# A helical minibinder against a Bacteroides cytidylyltransferase domain protein

A leucine on a target loop lay between the binder's two contacting helices, touched by side chains from both. The target was a cytidylyltransferase domain-containing protein from Bacteroides, and the binder was a 68-residue miniprotein. All structures and effects on binding described here were computed, and none was measured.

Target sequence: MVNTLCIVQARLTSSRLPEKVLMELGNSGLSILEHVNMRLNKSLKIDKVVFAIPDTPLNDKLADFLENKKIEYCRGSENDVLGRFYHCAEKYNPELIVRATCDNPCVDWHLADEMIENWGDADYMYCKETPLGTSVEVFTKHALNEAYHHAKTPEEREHVCPYIARNEKIFANNILIISLVIV

Starting binder: MDDGLTLKERLQLYNHIILKEVVEDIKKTKDKELKAELKKIARSLEEALQKSEVYKDEAEILVKEVEN

This is the structural model for those sequences.
């Protein structure tokens, strides 16, 4: 049973570093993608990590890479990332979803565990003022379902969480602000 | 996670652990554009650790080792 599912969005695209996620990091022989996967799998609170990639021909190479490395993945729309998350989550029916991006090789699984430990009754949690690329977003399956069915703008569909973050009358949003942590 | 640490102290410890790993990755990465991106991450981690009495000095040393 998968209670908390981490979905890592990834794609091959023309950016400043095309195919960046497949580049080797350090001298490990492992790609950036593999470092993200490895770090997130160290989590004590994430039950499964799955990659959500586009179903376009350009990304067949990414699918082949994931198959060869025995890394679990789902395919879906390139531009409707929210839909890609939704359909991926439907396969596992989790209570919580952790959203990560594949271009952040320094993602901090300790922080993800803290967010899940402090979940309470929230629908959505994110961190403010974390070091670049170290954090994730966490939301309920309920919040994802609502966003999938109701978000209308391309921006909301591309970035997954804006619909949830903006509808505080519907969702119980929780923000972990690092600089305001009182010890 | 560890007993005896506040949440603030745990977050600083996590940042310090990640910074050490990023610095080692920078030293060993050949691609110059990837190095530059990793350096941005290292600087962000160092900035976060400026408020840490425990880790501030080591963070400055670590980042200085890879700033060329």
């Amino acid at each position: 049973m998968v209670n908390t599912l981490c979905i890592v969005q990834a794609r091959l695209t023309s950016s400043r570093l095309p195919e960046k996620v497949l580049m080797e990091l350090g001298n490990s022989g492992l790609s950036i993608l593999e470092h993200v996967n490895m770090r997130l799998n160290k989590s004590l609170k994430i039950d499964k990590v799955v990659f959500a990639i586009p179903d376009t021909p350009l990304n067949d190479k990414l699918a082949d890479f994931l198959e060869n490395k025995k890394i679990e993945y789902c395919r879906g729309s390139e531009n409707d990332v929210l839909g890609r998350f939704y359909h991926c989550a439907e396969k596992y029916n989790p209570e919580l979803i952790v959203r990560a991006t594949c271009d952040n090789p320094c993602v901090d699984w300790h922080l993800a565990d803290e967010m899940i430990e402090n979940w309470g009754d929230a629908d959505y949690m994110y961190c403010k003022e974390t070091p670049l690329g170290t954090s994730v977003e966490v939301f309920t399956k309920h919040a994802l379902n609502e966003a999938y069915h109701h978000a209308k703008t391309p921006e909301e569909r591309e970035h997954v969480c804006p619909y949830i973050a903006r509808n505080e009358k519907i969702f119980a949003n929780n923000i972990l602000i690092i600089s305001l942590v009182i010890v | 996670m560890d007993d005896g640490l506040t949440l603030k102290e745990r977050l600083q410890l996590y940042n310090h652990i990640i910074l050490k790993e990023v610095v080692e990755d920078i030293k060993k990465t050949k691609d110059k554009e990837l190095k530059a991106e990793l350096k941005k991450i290292a600087r962000s981690l160092e900035e976060a650790l400026q408020k840490s009495e425990v880790y501030k000095d080591e963070a400055e040393i670590l980042v200085k080792e890879v700033e060329n």

That leucine, target Leu25, belonged to a loop running from Met23 to Asn27. The binder's first helix reached from this loop past target Arg39 to His110 and Glu114, while its second ran from target Lys20 to Pro131 and Leu132. Each trial made one mutation in the reference, the best design up to that point.

## Trial 1: E21R

Glu21, on the binder's first helix, formed a salt bridge with target Arg39. Changing it to arginine was predicted to be very harmful, and the variant could not be placed reliably on the target. Putting one positive charge opposite another probably turned an attraction into a repulsion.

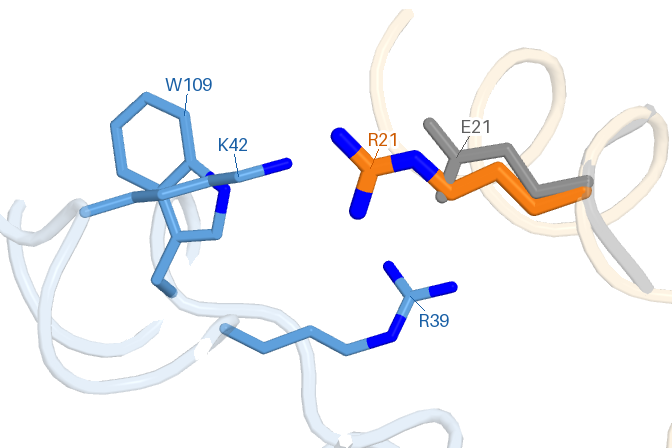
E21R overlaid on the reference pose near target Arg39, Lys42 and Trp109, with the old side chain gray, the new one orange and target residues blue. In every panel, a dashed line is a polar contact in that particular model; the text goes by what most predictions agree on, which may be fewer bonds.

## Trial 2: L34H

Binder Leu34, on the second helix, rested against target Met23, Leu25 and Ile32. Histidine here was predicted to do severe harm, leaving no dependable model of the complex. Its polar ring likely suited those three nonpolar neighbors poorly.

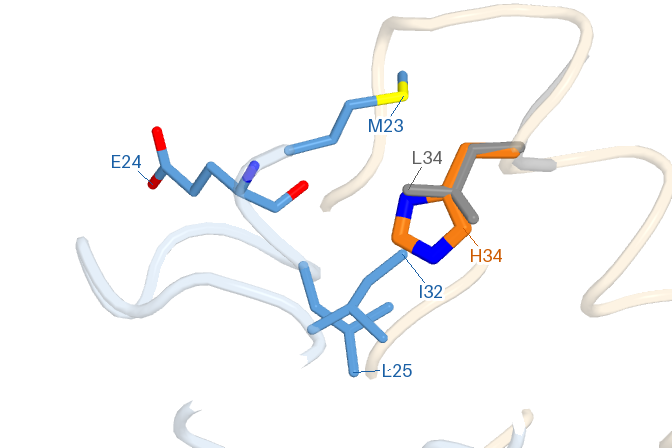
L34H overlaid on the reference pose, with target Met23, Glu24, Leu25 and Ile32.

## Trial 3: L38R

One helical turn further along, binder Leu38 also touched target Leu25. Arginine in its place was predicted to be highly harmful, and no convincing binding arrangement emerged. The likely cost was forcing a long, charged side chain into a hydrophobic contact.

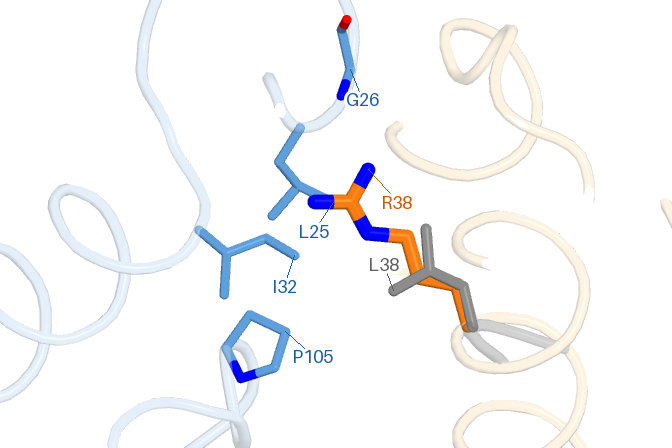
L38R overlaid on the reference pose, with target Leu25, Gly26, Ile32 and Pro105.

## Trial 4: L7Y

Near the start of the first helix, binder Leu7 lay against target Glu114 and Val181. The prediction for tyrosine was strongly harmful, with the binder's position left uncertain. The larger, rigid ring may not have fitted, though there were no trustworthy contacts to confirm this.

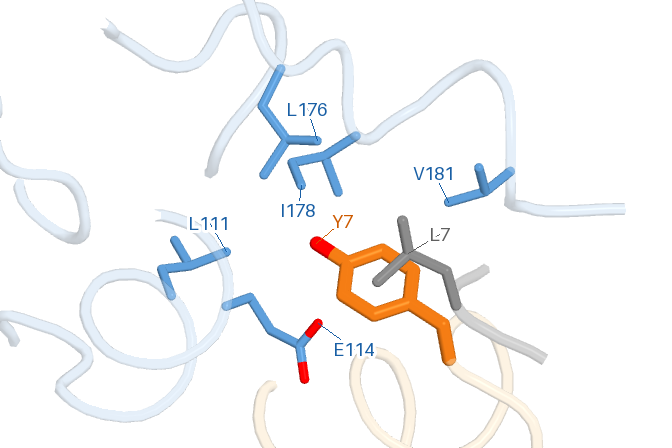
L7Y with target Leu111, Glu114, Leu176, Ile178 and Val181.

## Trial 5: D31Y

Asp31, in the loop joining the binder's first two helices, touched target Met23. Replacing it with tyrosine was predicted to be helpful, and this variant became the reference. The ring met both Met23 and Glu24 of the target, while binder Leu7 lost its contact with target Val181. The gain could have come from covering the methionine better, from removing a negative charge near Glu24, or from both.

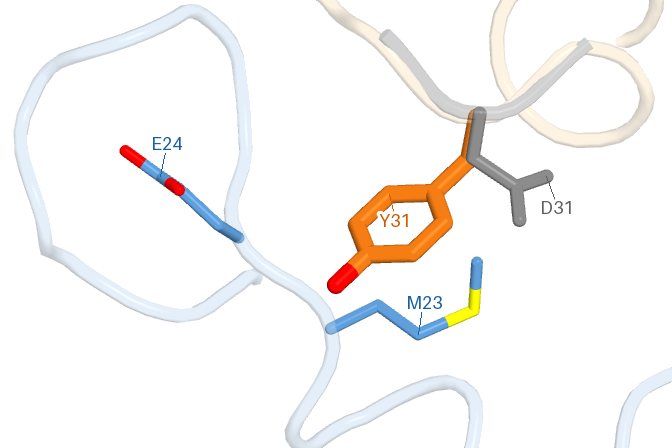
D31Y with target Met23 and Glu24.

## Trial 6: D25L

Binder Asp25, late in the first helix, sat against the target's own Leu25. Leucine proved helpful in the prediction, so it joined Tyr31 in the reference. The new side chain kept the same partner, and binder Leu34 now made steady contact with target Lys20 and Met23. Pairing two leucines presumably buried nonpolar surface without the cost of stripping water from a carboxylate.

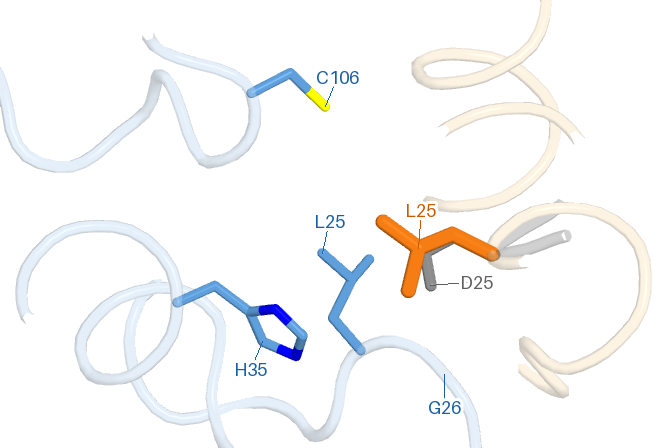
D25L with target Leu25, Gly26, His35 and Cys106.

## Trial 7: M1T

The binder's N-terminal Met1 had no consistent contact with the target. Threonine was predicted to be harmless but no better, and was not kept. It made a backbone hydrogen bond to target Glu117; elsewhere, binder Ile17 gained contact with target His110 and binder Ala48 lost contact with target Pro131. A bond at a chain end that is probably mobile may be worth little.

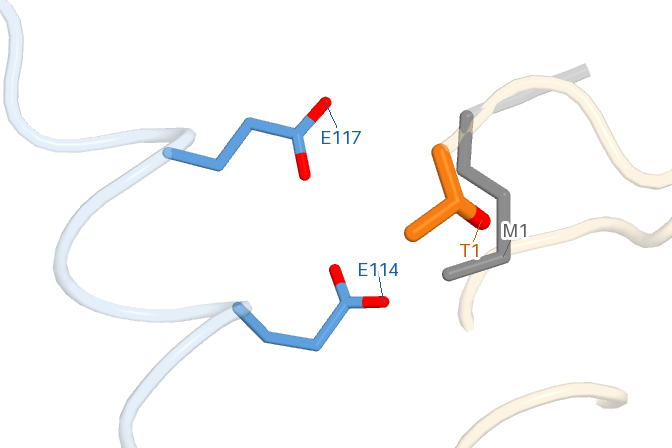
M1T with target Glu114 and Glu117.

## Trial 8: K28R

Binder Lys28, at the end of the first helix, lay over target Gly26 and Asn27. Swapping in arginine had no appreciable predicted effect, and lysine stayed. Arginine touched the same two residues, suggesting that either long, basic side chain could cover this part of the loop.

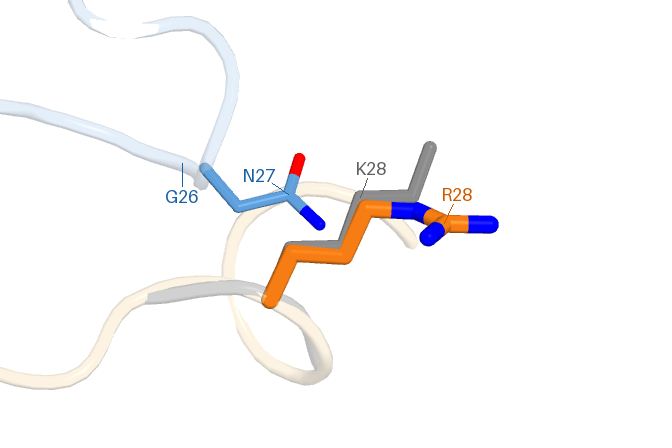
K28R with target Gly26 and Asn27.

## Trial 9: E21A

Alanine was next tried in place of binder Glu21, the salt-bridge partner of target Arg39. This was predicted to be very harmful, and the complex could no longer be modelled with confidence. Since alanine brought neither bulk nor positive charge, repulsion could not account for both mutations at this position. Their shared loss of the salt bridge was the simpler explanation.

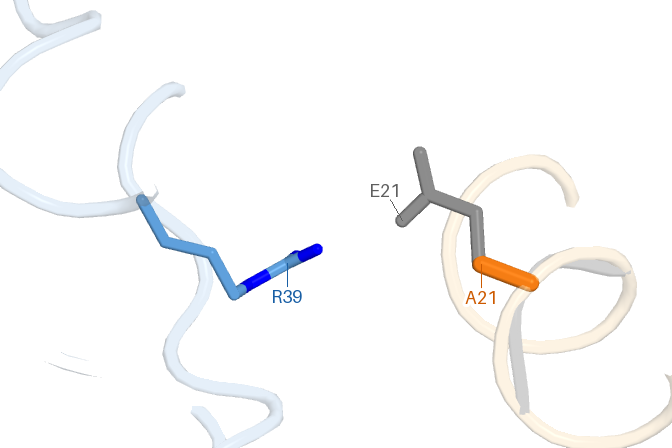
E21A overlaid on the reference pose, with target Arg39.

## Trial 10: E33W

Binder Glu33, early in the second helix, only grazed target Arg16 and Leu17 in the reference. Tryptophan came out as harmless in the prediction, with no gain to justify keeping it. The indole spread over target Leu17, Lys20 and Met23, but binder Leu34 lost its contacts with the latter two, and binder Glu37 lost its salt bridge to Lys20. New contacts seem simply to have replaced old ones.

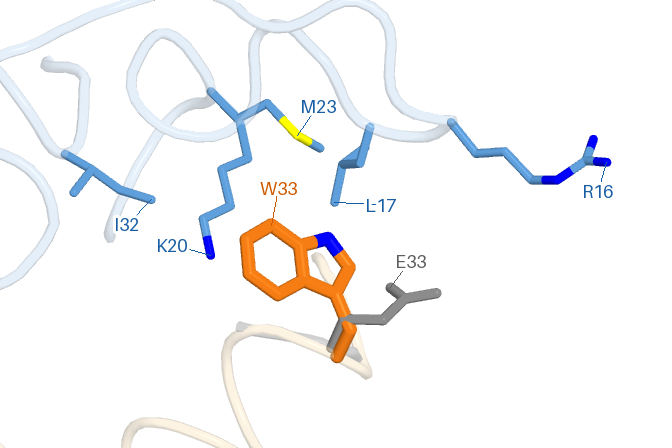
E33W with target Arg16, Leu17, Lys20, Met23 and Ile32.

## Trial 11: Y14W

On the first helix, binder Tyr14 leaned on target His110 and Glu114 and hydrogen-bonded to the glutamate. Tryptophan was predicted to be neutral, so the reference stood. It kept both neighbors and reached target Leu111, but lacked the hydrogen bond. Either the extra packing compensated or the bond had contributed little.

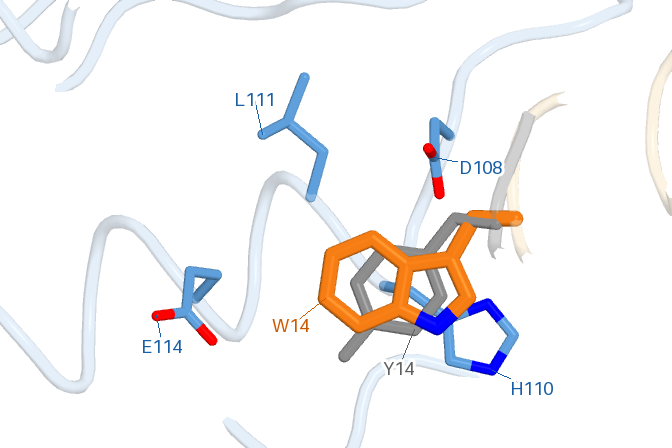
Y14W with target Asp108, His110, Leu111 and Glu114.

## Trial 12: Y31R

In the current reference, binder Tyr31 had only target Met23 as a steady partner. Arginine left predicted binding about the same and was not adopted. It too lay against Met23, so the earlier gain at this position apparently did not require an aromatic ring.

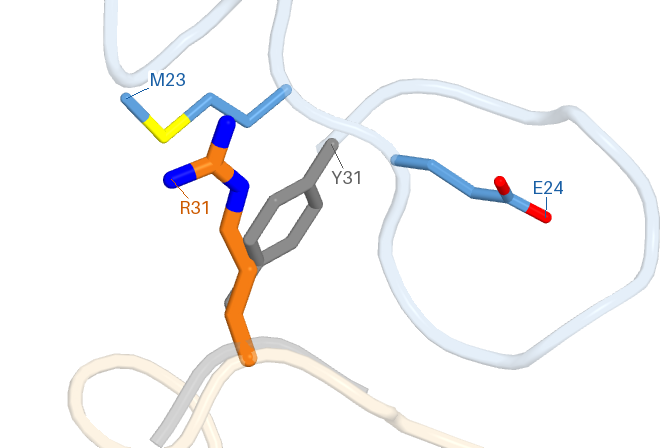
Y31R with target Met23 and Glu24.

## Trial 13: L34H

Histidine was tried again at binder Leu34, which now touched target Lys20 as well as Met23, Leu25 and Ile32. Once more it was predicted to be severely harmful, with no reliable placement of the binder. Tyr31 and Leu25 on the binder evidently could not make up for a polar ring in this hydrophobic cluster.

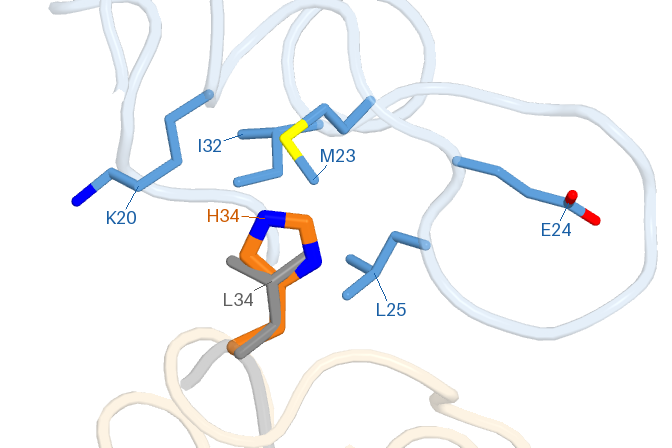
L34H with target Lys20, Met23, Glu24, Leu25 and Ile32.

## Trial 14: K30R

Lys30, in the binder's connecting loop, made only glancing contact with target Glu24. The change to arginine was predicted to be harmless, without improving on the reference. It did form a salt bridge with Glu24, but an ion pair at the edge of an interface competes with water, which may explain the lack of benefit.

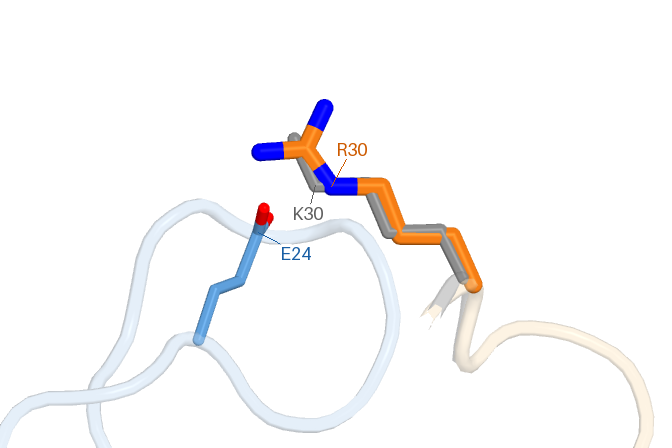
K30R with target Glu24.

## Trial 15: E33Q

Glutamine replaced binder Glu33, which had just brushed target Arg16 and Leu17. Predicted binding hardly moved, and glutamate was retained. Gln33 settled against Leu17, and binder Lys51 picked up a contact with target Ile182. Together with the tryptophan result, this suggested a peripheral position where neither charge nor size mattered much.

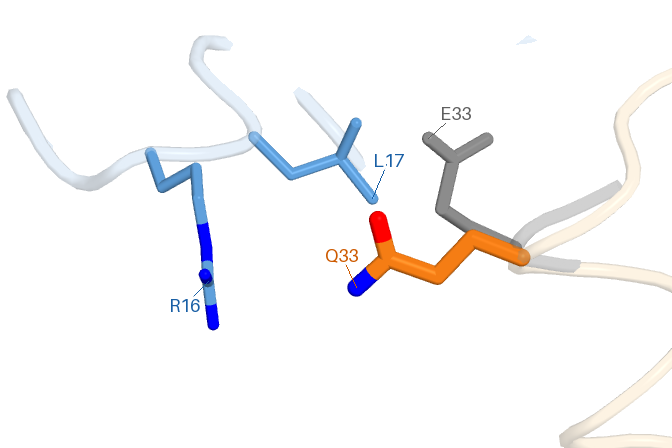
E33Q with target Arg16 and Leu17.

## Trial 16: Y14H

Binder Tyr14, with its packing on target His110 and its hydrogen bond to target Glu114, was changed to histidine. The predicted effect was neutral, and tyrosine remained. The smaller ring touched only His110. That made the bond to Glu114 look dispensable, since all that the three residues tried here shared was a ring against His110.

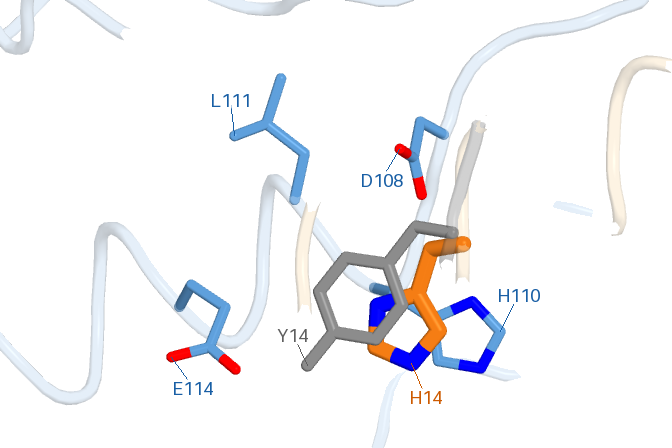
Y14H with target Asp108, His110, Leu111 and Glu114.

## Trial 17: E37F

Binder Glu37, on the second helix, formed a salt bridge with target Lys20. Phenylalanine was predicted to be harmless, though it offered no advantage and was dropped. The ring gave up Lys20 and rested on target Pro105 instead. The salt bridge may have been weak, or the new packing may have repaid its loss.

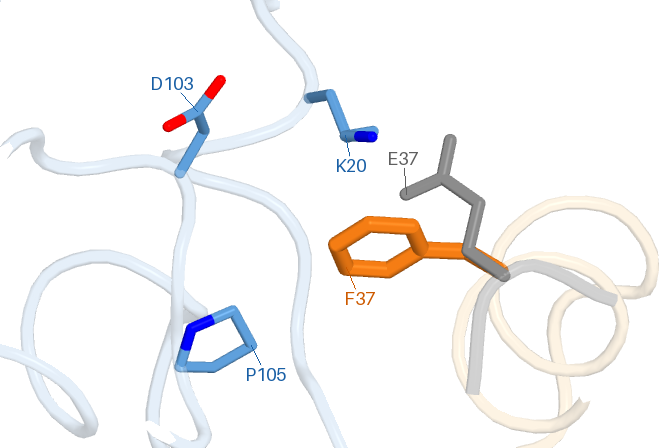
E37F with target Lys20, Asp103 and Pro105.

## Trial 18: Y31H

Histidine was substituted for binder Tyr31, which lay on target Met23. The prediction was essentially unchanged, as was the reference. Histidine kept the Met23 contact. With tyrosine, arginine and histidine performing alike, the original gain plausibly came from replacing a short, acidic side chain near target Met23 and Glu24.

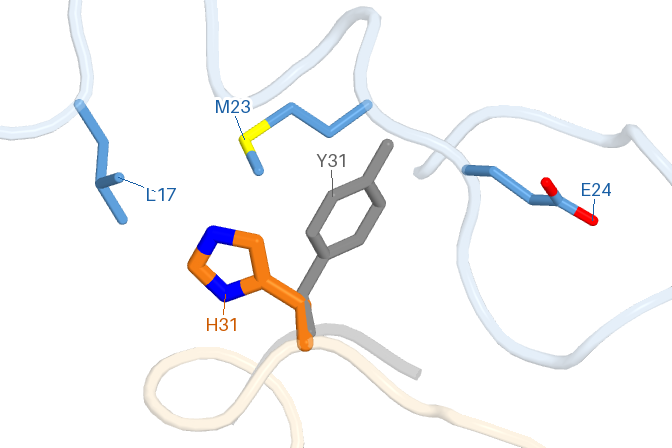
Y31H with target Leu17, Met23 and Glu24.

## The design with D25L and D31Y

The best design came from trial 6 and carried D31Y and D25L. It was predicted to bind far better than the starting design, with a confidently modelled interface.

Final binder: MDDGLTLKERLQLYNHIILKEVVELIKKTKYKELKAELKKIARSLEEALQKSEVYKDEAEILVKEVEN

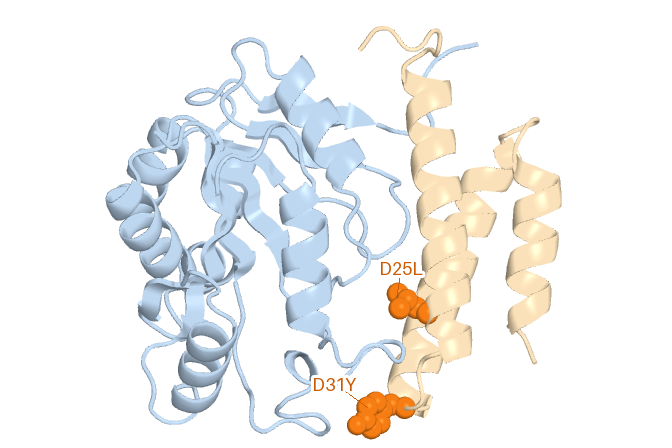
The final complex, with the target pale blue, the binder pale orange and the side chains changed by D25L and D31Y as orange spheres.

## What this target wants from a binder

The predictions favored hydrophobic cover for the patch formed by target Met23, Leu25 and Ile32. Leucines at binder positions 25, 34 and 38 provided it, whereas aspartate at 25 did worse, and histidine at 34 or arginine at 38 did far worse. Beside this patch, binder position 31 was better served by tyrosine, arginine or histidine than by aspartate.

They also favored keeping binder Glu21 opposite target Arg39, and the compact Leu7 over a bulkier tyrosine near target Glu114. Binder position 14 accepted each ring tried against target His110, while positions 1, 28, 30, 33 and 37 tolerated the changes made without gaining from them. Other contacts, including binder Arg10 with target Glu114 and binder Ser44 with target Pro131 and Leu132, were present in both the starting and final designs but went untested.

Overall, the models favored preserving the Arg39 salt bridge and keeping charged or polar groups off target Leu25. Adding contacts around the rim brought no predicted benefit on its own.